# Designing a minibinder for a VapC family toxin

The target is a type II toxin-antitoxin system VapC family toxin from Streptomycetaceae.

Target sequence: MTERPFLLDASAVLAWAYDEIGGKDIGDLLSRSVITDVNLAEVISTAMRLEIRNPEQLAEDLVAAGLEVIPAQFAPVRLAELVRLPKIHFTGDNGEPQRAELSLGDAICIATGEQLGEAVVITGERGWKEFHDRGDLRVVIQLFR

Starting binder sequence: DDDFDFDDNLDDEFLLQVALFKYLKATGQLEEYKETGYFYFNGRQYQIEPPSEEMREQAEKMVDFLDRLARRFRRRR

Computed backbone of the complex, before any changes:
Amino acid sequence: MTERPFLLDASAVLAWAYDEIGGKDIGDLLSRSVITDVNLAEVISTAMRLEIRNPEQLAEDLVAAGLEVIPAQFAPVRLAELVRLPKIHFTGDNGEPQRAELSLGDAICIATGEQLGEAVVITGERGWKEFHDRGDLRVVIQLFR
Amino acid sequence: DDDFDFDDNLDDEFLLQVALFKYLKATGQLEEYKETGYFYFNGRQYQIEPPSEEMREQAEKMVDFLDRLARRFRRRR
């Protein structure tokens, strides 16, 4: 039985941190969730770029709220496959054309979730659902918004 | 494609260095890599030019922070 079934990407954590749409729901999940160390670095780097005065305190607050940090886990071949996935063009919720593409951090999160075996990956990125629906991913993707 | 987004590219490069430095530190290869650009993974040698001195410093700082955070998490019980 997995006591922490949720693997959060950076977008989910940032939605909580900056009170974006759906972010309160992420707060309720933190004590049942993990994040990879690399994706936490992505959160910190994003917070620094947005000029938040204490992004290291943000990371400490997440751990204090119960989020567990795990080492990123992936086979290098699988990571390469994920970053090279053919882009998907789709219509977003607002009717605008959009394009699904995975960054390195995205691929690390997904590959780690696949290695864990029973994780549910929590993200705000609609594009990941498009890759999943095309059959490219071997992990459950759950949008929080 | 969105690979022209400078913010995404900067994040990818930095995260690559964090991930690589974590591995190199754990395997005792970090100091040699910083000098030569070479490291070993699964018995094979690879070469990736080391990043700028500023990025190396930031990546090492992040790795050290993540290590300290992991130790504090372990001690809380």

All structures here are modeled, so read every effect on binding as a prediction rather than a measurement.

## Design 1

Problem: In the binder's first helix, Asp12 rests against target Leu104 and hydrogen-bonds to its backbone. Does swapping aspartate 12 to leucine hurt or help binding?

Solution: It hurts predicted binding badly, and no reliable complex emerges. Leucine's side chain cannot hydrogen-bond, which may explain the loss. The starting binder remains the parent sequence.

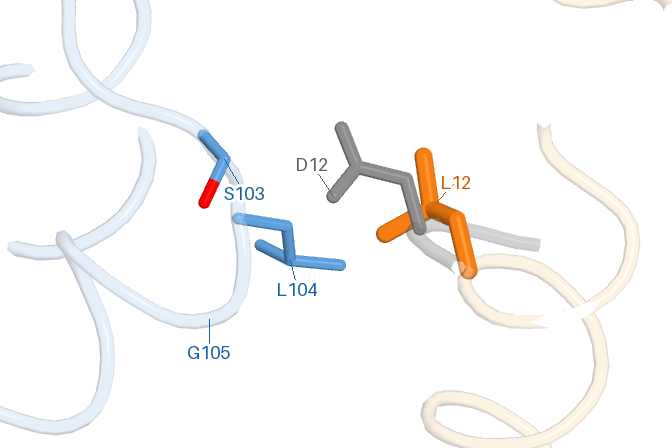
Aspartate 12 (old side chain, gray) to leucine (new, orange), with target Ser103, Leu104 and Gly105 in blue. Throughout, dashed lines are the polar contacts of just the one model drawn; only those that persist from model to model count as bonds in the text.

## Design 2

Problem: Binder Asp1, in a loop, grazes target Arg99, while Met62 in the third helix lies against target Ala41 and Ile44. Is swapping aspartate 1 to lysine and methionine 62 to leucine harmful or helpful?

Solution: Very harmful, apparently: the model cannot place the binder with confidence. Branched leucine may fit worse than flexible methionine, or lysine may repel Arg99. Neither swap is kept.

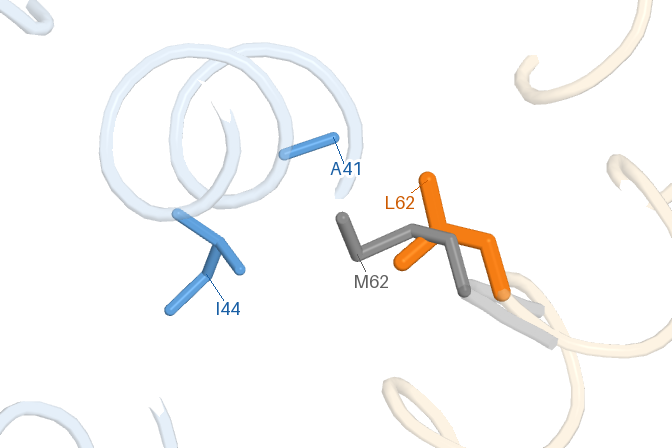
Methionine 62 to leucine, beside target Ala41 and Ile44.

## Design 3

Problem: Phe41, on the binder's first strand, touches target Pro76, and binder Arg72 forms a salt bridge with target Glu60. Does swapping phenylalanine 41 to tyrosine and arginine 72 to glutamate raise binding?

Solution: It does, in the prediction, and this becomes the parent sequence. Tyr41 keeps Pro76, meets target Phe74 and hydrogen-bonds to its backbone. Binder Leu20 and Tyr23 also reach Phe74, while Glu72 has no lasting contact and binder Leu69 leaves target Val63. The cluster around Phe74 plausibly outweighs the lost salt bridge, though the swaps are not separated.

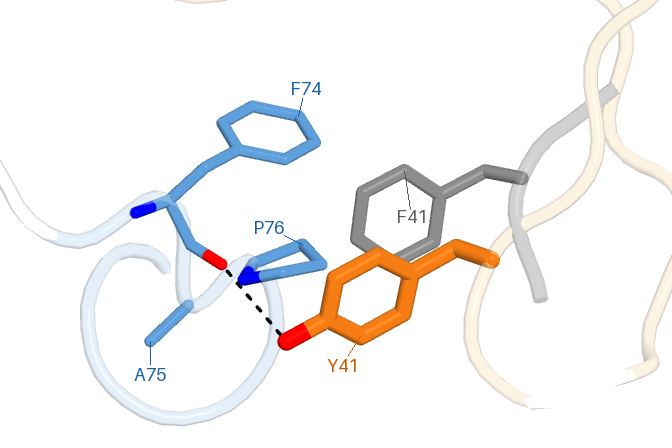
Phenylalanine 41 to tyrosine, with target Phe74, Ala75 and Pro76.

## Design 4

Problem: Binder Leu16 sits against target Leu104, and the binder's terminal Arg77 pairs with target Glu68. Is swapping leucine 16 to alanine and arginine 77 to phenylalanine likely to harm binding?

Solution: No, it is predicted to be about neutral, and the parent sequence stands. Ala16 only brushes Leu104, and Phe77 skims target Val63, Ala64 and Gly66. Neither original contact seems essential, unless the effects cancel.

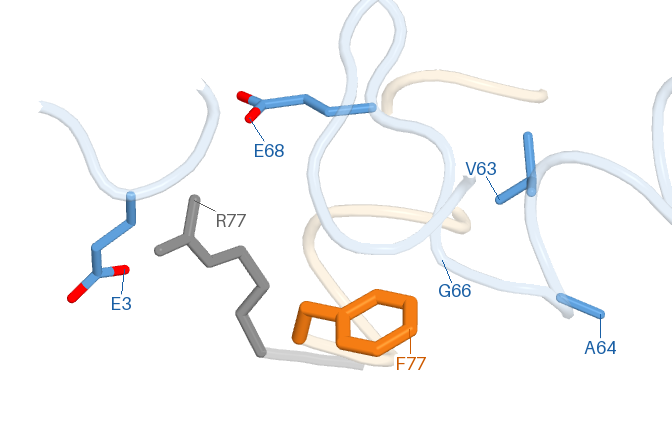
Arginine 77 to phenylalanine, near target Glu3, Val63, Ala64, Gly66 and Glu68.

## Design 5

Problem: Ala19, in the binder's first helix, lightly touches target Val38, Phe74 and Ile108. Say whether swapping alanine 19 to glycine hurts or helps.

Solution: It hurts, with far weaker predicted binding and no dependable placement. Glycine removes a methyl group from a hydrophobic spot and may also loosen the helix. The swap is dropped.

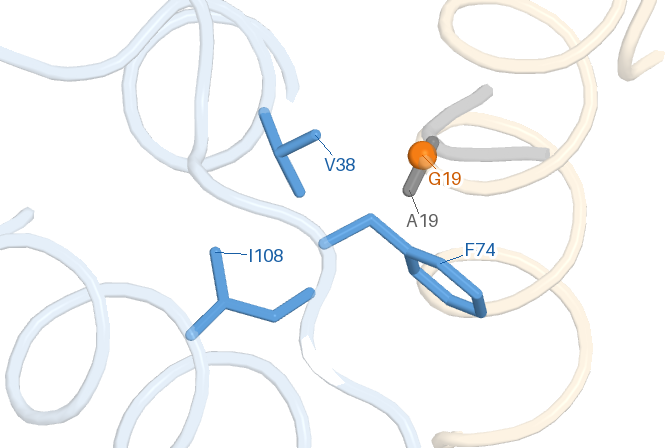
Alanine 19 to glycine, facing target Val38, Phe74 and Ile108.

## Design 6

Problem: Binder Leu15 nestles against Val38, Ala41 and Glu42 on a target helix, and binder Arg77 pairs with target Glu68. Is swapping leucine 15 to glutamate and arginine 77 to lysine harmful or helpful?

Solution: Severely harmful, apparently, as the modeled complex becomes unreliable. Lysine preserves the positive charge, so suspicion falls on Glu15, which would bring a negative charge to a greasy patch beside Glu42. Both are discarded.

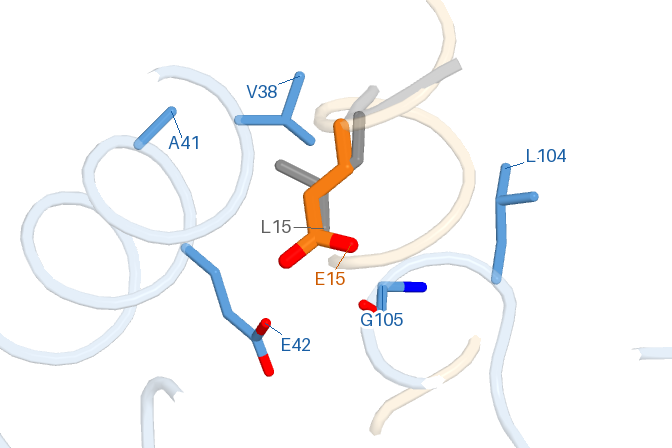
Leucine 15 to glutamate, among target Val38, Ala41, Glu42, Leu104 and Gly105.

## Design 7

Problem: Lys22, in the binder's first helix, lies along target Asp37 and forms a salt bridge with it. Does swapping lysine 22 to histidine raise binding?

Solution: It doesn't; predicted binding drops steeply, with no credible docking. Histidine is shorter and mostly uncharged, so it probably cannot sustain the bridge. Lysine stays.

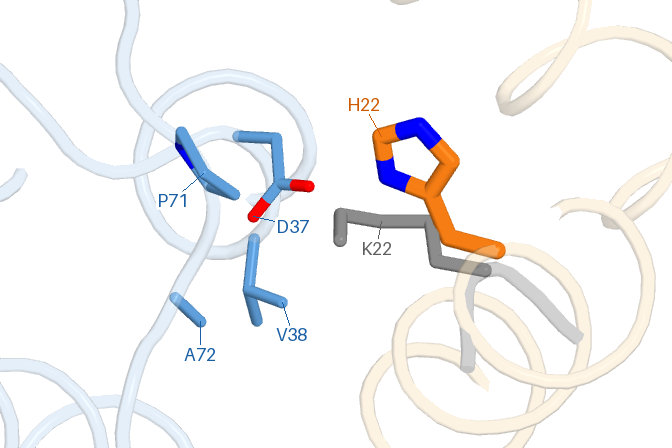
Lysine 22 to histidine, near target Asp37, Val38, Pro71 and Ala72.

## Design 8

Problem: Binder Asp12 touches target Ser103 and Leu104, hydrogen-bonding to the latter's backbone, and binder Leu69 leans on target Glu60. Is swapping aspartate 12 to glutamate and leucine 69 to asparagine likely to harm binding?

Solution: Yes, the predicted harm is large, and the binder's position is uncertain. Glutamate may be too long for the backbone bond, or asparagine too small and polar to replace leucine. The parent sequence is unchanged.

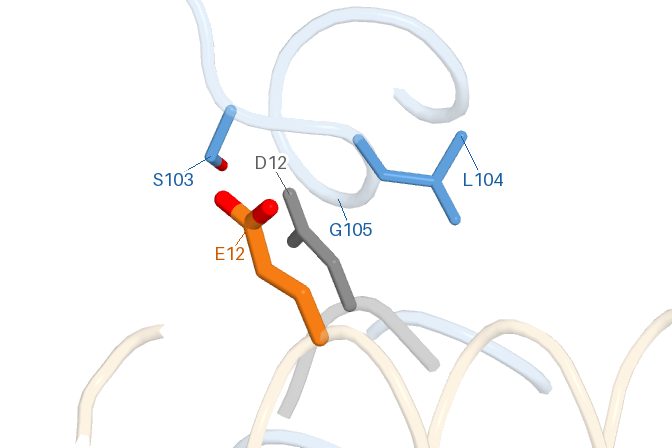
Aspartate 12 to glutamate, beside target Ser103, Leu104 and Gly105.

## Design 9

Problem: Binder Val18 just reaches target Val38 and Ala41, and binder Arg77 bridges to target Glu68. Does swapping valine 18 to leucine and arginine 77 to asparagine hurt or help?

Solution: It hurts greatly in the model, which finds no convincing arrangement. Design 4 tolerates losing Arg77, so crowding by the larger Leu18 is the likelier cause. Neither swap carries forward.

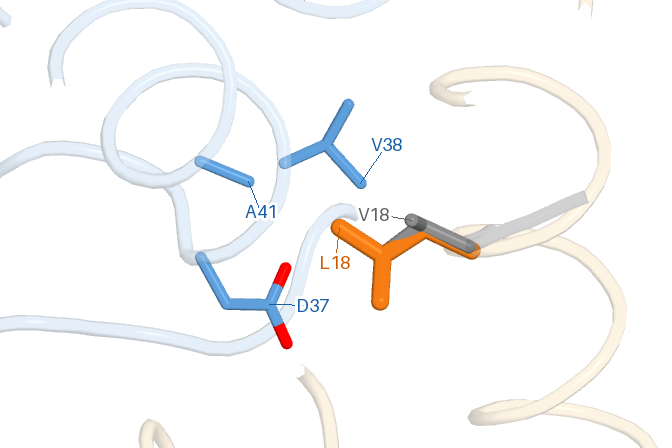
Valine 18 to leucine, opposite target Asp37, Val38 and Ala41.

## Design 10

Problem: Binder Tyr41 contacts target Phe74 and Pro76 and hydrogen-bonds to the Phe74 backbone. Is swapping tyrosine 41 to methionine harmful or helpful?

Solution: Harmful, apparently: predicted binding falls, and tyrosine stays. Met41 finds no stable partner, and binder Leu20 and Tyr23 lose Phe74. New contacts from binder Leu69 to target Val63, and from binder Phe73 to target Arg4 and Leu67, do not compensate. Tyrosine seems to organize the cluster around Phe74.

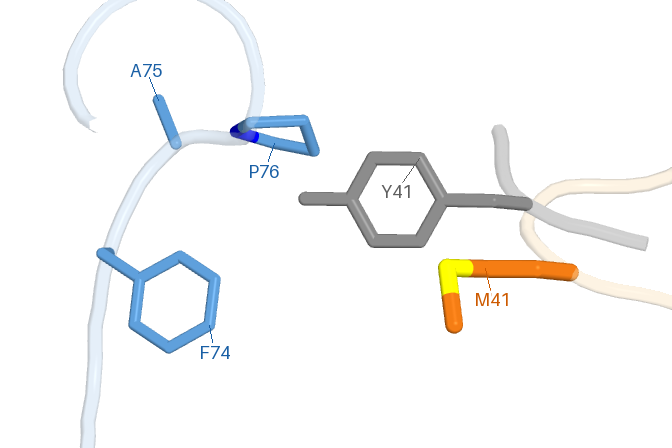
Tyrosine 41 to methionine, with target Phe74, Ala75 and Pro76.

## Design 11

Problem: Binder Asp12 engages target Ser103 and Leu104, while binder Leu15 covers target Val38, Ala41 and Glu42. Does swapping aspartate 12 to isoleucine and leucine 15 to glutamate raise binding?

Solution: It doesn't; it sharply lowers predicted binding and leaves no trustworthy complex. Isoleucine forfeits a backbone hydrogen bond and glutamate puts charge on a largely nonpolar surface. Either could suffice, and both are rejected.

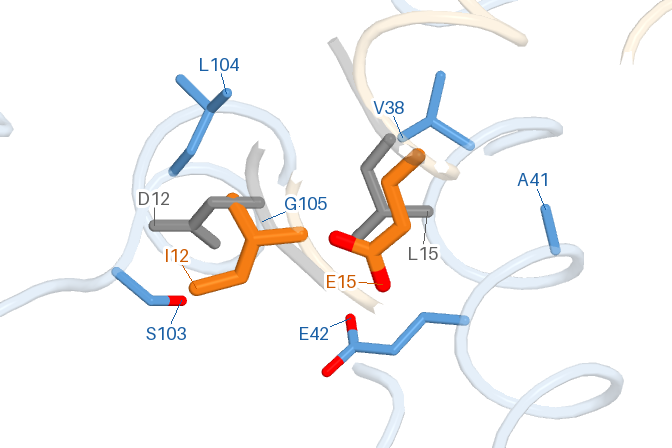
Leucine 15 to glutamate and aspartate 12 to isoleucine, near target Val38, Ala41, Glu42 and Leu104.

## Design 12

Problem: Binder Leu15 meets target Val38, Ala41 and Glu42, and Phe39 on the binder's first strand touches target Phe74. Is swapping leucine 15 to isoleucine and phenylalanine 39 to leucine likely to harm binding?

Solution: Yes, likely very harmful, with no clear binding mode predicted. Both positions stay hydrophobic, so shape may matter: isoleucine branches nearer the backbone, and leucine lacks a ring to offer Phe74. The pair is set aside.

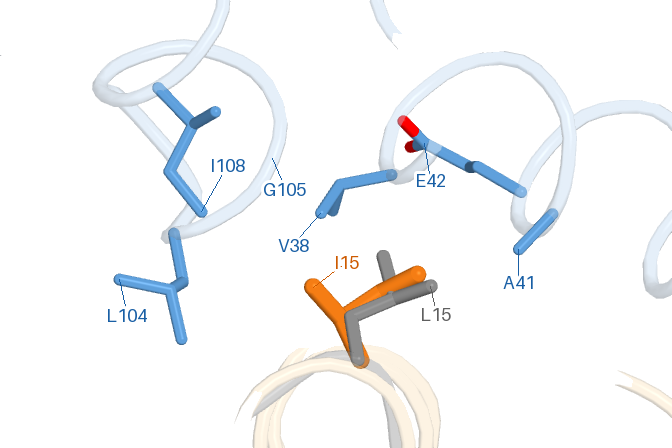
Leucine 15 to isoleucine, among target Val38, Ala41, Glu42, Leu104 and Ile108.

## Design 13

Problem: Binder Leu20 rests on target Phe74, and binder Leu15 on target Val38, Ala41 and Glu42. Say whether swapping leucine 15 to isoleucine and leucine 20 to arginine hurts or helps.

Solution: It hurts predicted binding considerably, so the parent sequence holds. Ile15 retains Ala41 and Glu42 but loses Val38, and Arg20 only grazes Phe74. Although binder Phe73 gains target Leu67, thinner hydrophobic contact along the first helix probably dominates.

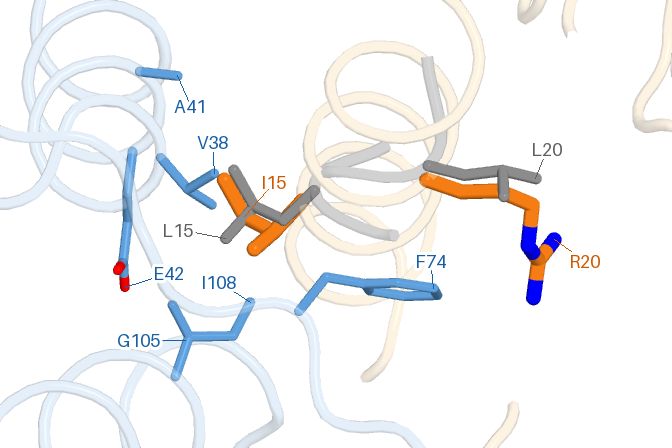
Leucine 15 to isoleucine and leucine 20 to arginine, with target Val38, Ala41, Glu42 and Phe74.

## Design 14

Problem: Binder Lys22 forms its salt bridge with target Asp37. Is swapping lysine 22 to tyrosine harmful or helpful?

Solution: Very harmful, apparently; the model offers no firm placement. As with histidine, a ring seems a poor substitute for a flexible, positively charged chain beside Asp37. Lysine is retained.

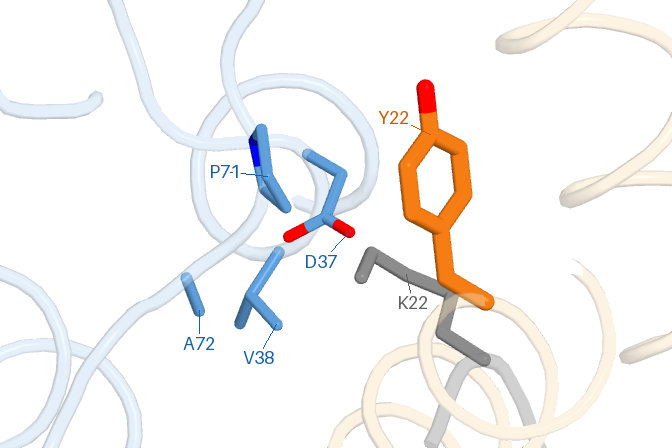
Lysine 22 to tyrosine, near target Asp37, Val38, Pro71 and Ala72.

## Design 15

Problem: Binder Leu15 sits against target Val38, Ala41 and Glu42. Does swapping leucine 15 to asparagine, on its own, raise binding?

Solution: It doesn't; predicted binding is far lower and the complex is unresolved. Asparagine is similar in shape but polar, suggesting that this site needs leucine's hydrophobic surface. Leucine remains.

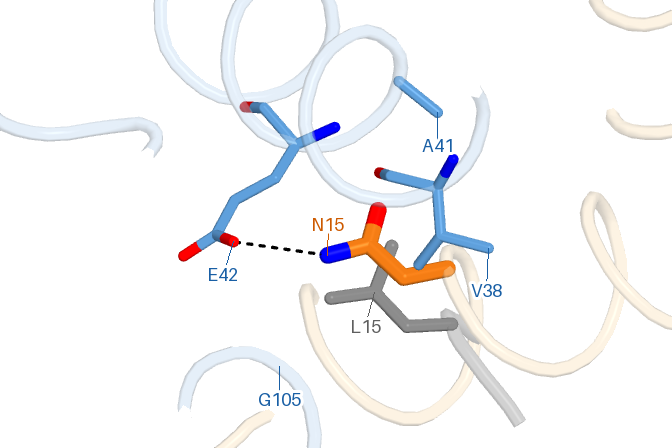
Leucine 15 to asparagine, beside target Val38, Ala41, Glu42 and Gly105.

## Design 16

Problem: Binder Tyr23 touches target Phe74, and Leu66 in the binder's third helix contacts target Asp37 and Leu40. Is swapping tyrosine 23 to glycine and leucine 66 to asparagine likely to harm binding?

Solution: Yes, heavy harm is predicted, and no assured docking results. Both helices give up nonpolar surface, and glycine may destabilize the first, so blame cannot be assigned. Neither swap survives.

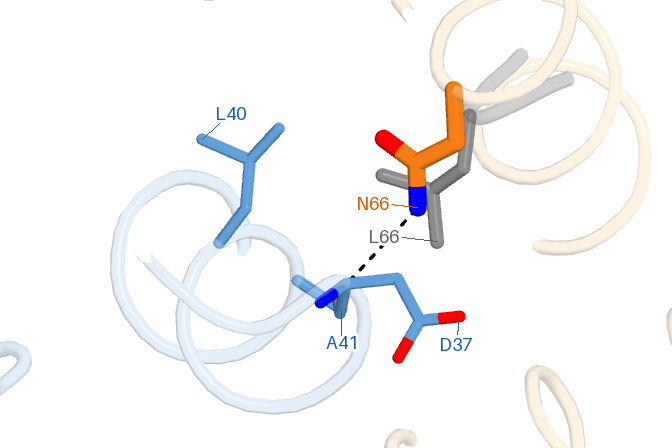
Leucine 66 to asparagine, facing target Asp37, Leu40 and Ala41.

## Design 17

Problem: Binder Val18 brushes target Val38 and Ala41, while binder Ala19 brushes target Val38, Phe74 and Ile108. Does swapping valine 18 to phenylalanine and alanine 19 to leucine hurt or help?

Solution: It hurts predicted binding greatly, and both are dropped. Phe18 meets Val38 and Leu19 meets Phe74 and Ile108, but the binder shifts. Its Asp8 backbone bonds to target Ser45, and its Leu10 takes over target Ala41 and Glu42 from Leu15. Binder Asp11 loses its salt bridge with target Arg49. Bulk at position 18, also suspected in design 9, may push the helix aside.

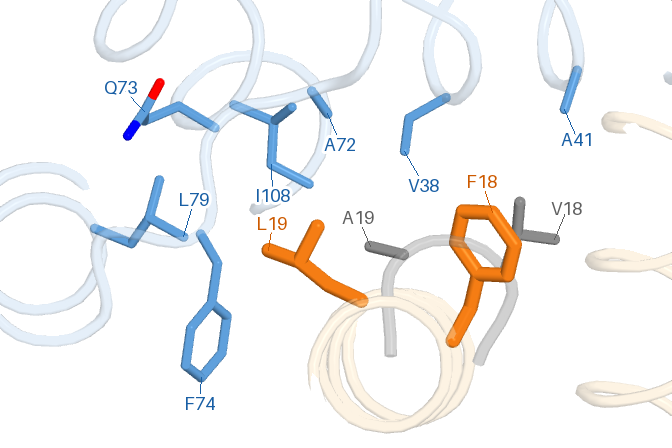
Alanine 19 to leucine and valine 18 to phenylalanine, with target Val38, Ala41, Phe74 and Ile108.

## Design 18

Problem: Phe73, in the binder's third helix, lies against target Val63 and Glu68. Is swapping phenylalanine 73 to serine harmful or helpful?

Solution: Helpful, apparently: predicted binding improves, giving a new parent sequence. Ser73 keeps both contacts, adds Val69 on the target's strand and hydrogen-bonds to its backbone. Binder Ala70 also reaches Val69, and binder Leu69 gains target Ala59. The small side chain probably lets the helix settle closer.

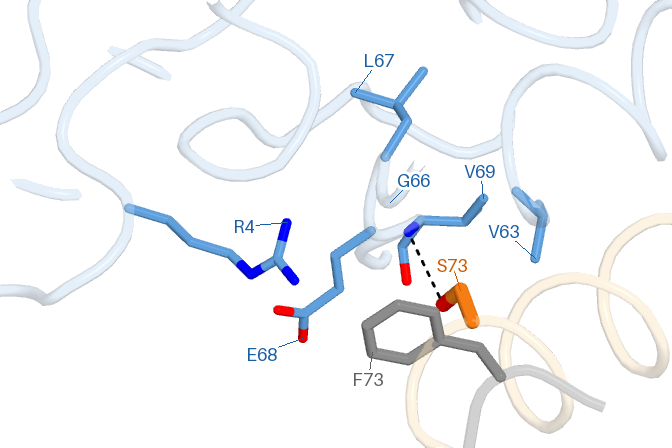
Phenylalanine 73 to serine, near target Val63, Leu67, Glu68 and Val69.

## Design 19

Problem: Binder Ala19 now rests on target Val38, while Glu57 in the third helix has no persistent target contact. Does swapping alanine 19 to tyrosine and glutamate 57 to arginine raise binding?

Solution: It does, according to the model, and both are kept. Tyr19 contacts target Val38, Ala72, Gln73, Phe74, Leu79 and Ile108, and hydrogen-bonds to the backbones of Gln73 and Ala75. Binder Arg77 gains a salt bridge with target Glu68, while binder Leu15 loses Val38. Arg57 stays clear of the target, so tyrosine filling a pocket is the likely explanation, though it is not tested alone.

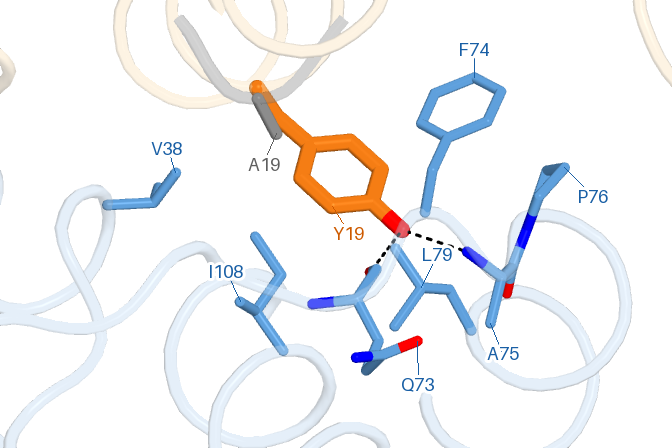
Alanine 19 to tyrosine, amid target Val38, Gln73, Phe74, Ala75, Leu79 and Ile108.

## The best design

Design 19 is the best overall, with a confidently modeled interface and far better predicted binding than the start. It carries Tyr19, Tyr41, Arg57, Glu72 and Ser73.

Final binder sequence: DDDFDFDDNLDDEFLLQVYLFKYLKATGQLEEYKETGYFYYNGRQYQIEPPSEEMRRQAEKMVDFLDRLARESRRRR

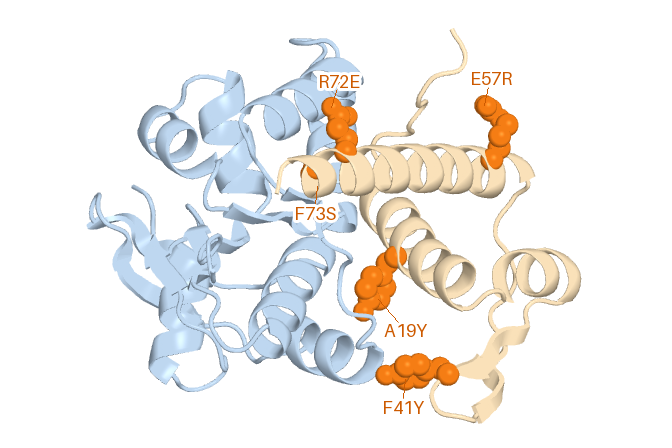
The final complex, with the target pale blue, the binder pale orange and side chains that differ from the start as orange spheres.

## What this target wants

The predictions favor an aromatic and hydrophobic cluster around target Phe74, built from binder Tyr19, Leu20, Tyr23 and Tyr41. They also favor hydroxyl side chains where target backbone is within reach, as with binder Tyr19 and Ser73.

Along the target helix running from Asp37 to Ile44, they favor leucine at binder position 15 and lysine at 22, opposite Asp37. Binder Met62, Phe65, Leu66 and Leu69 supply a nonpolar face extending to target Ala59 and Val63. Salt bridges join binder Asp11, Arg68 and Arg77 to target Arg49, Glu60 and Glu68, respectively, though Arg77 appears replaceable. Binder Glu72 sits near the like-charged Glu60, so it is not a proven asset.

The predictions argue against polar residues at binder position 15, glycine at 19, rings at 22 and methionine at 41. Replacing Asp12 also fares poorly, although it is not among the final design's main contacts. Paired swaps suggest, less certainly, avoiding isoleucine at 15 and extra bulk at 18.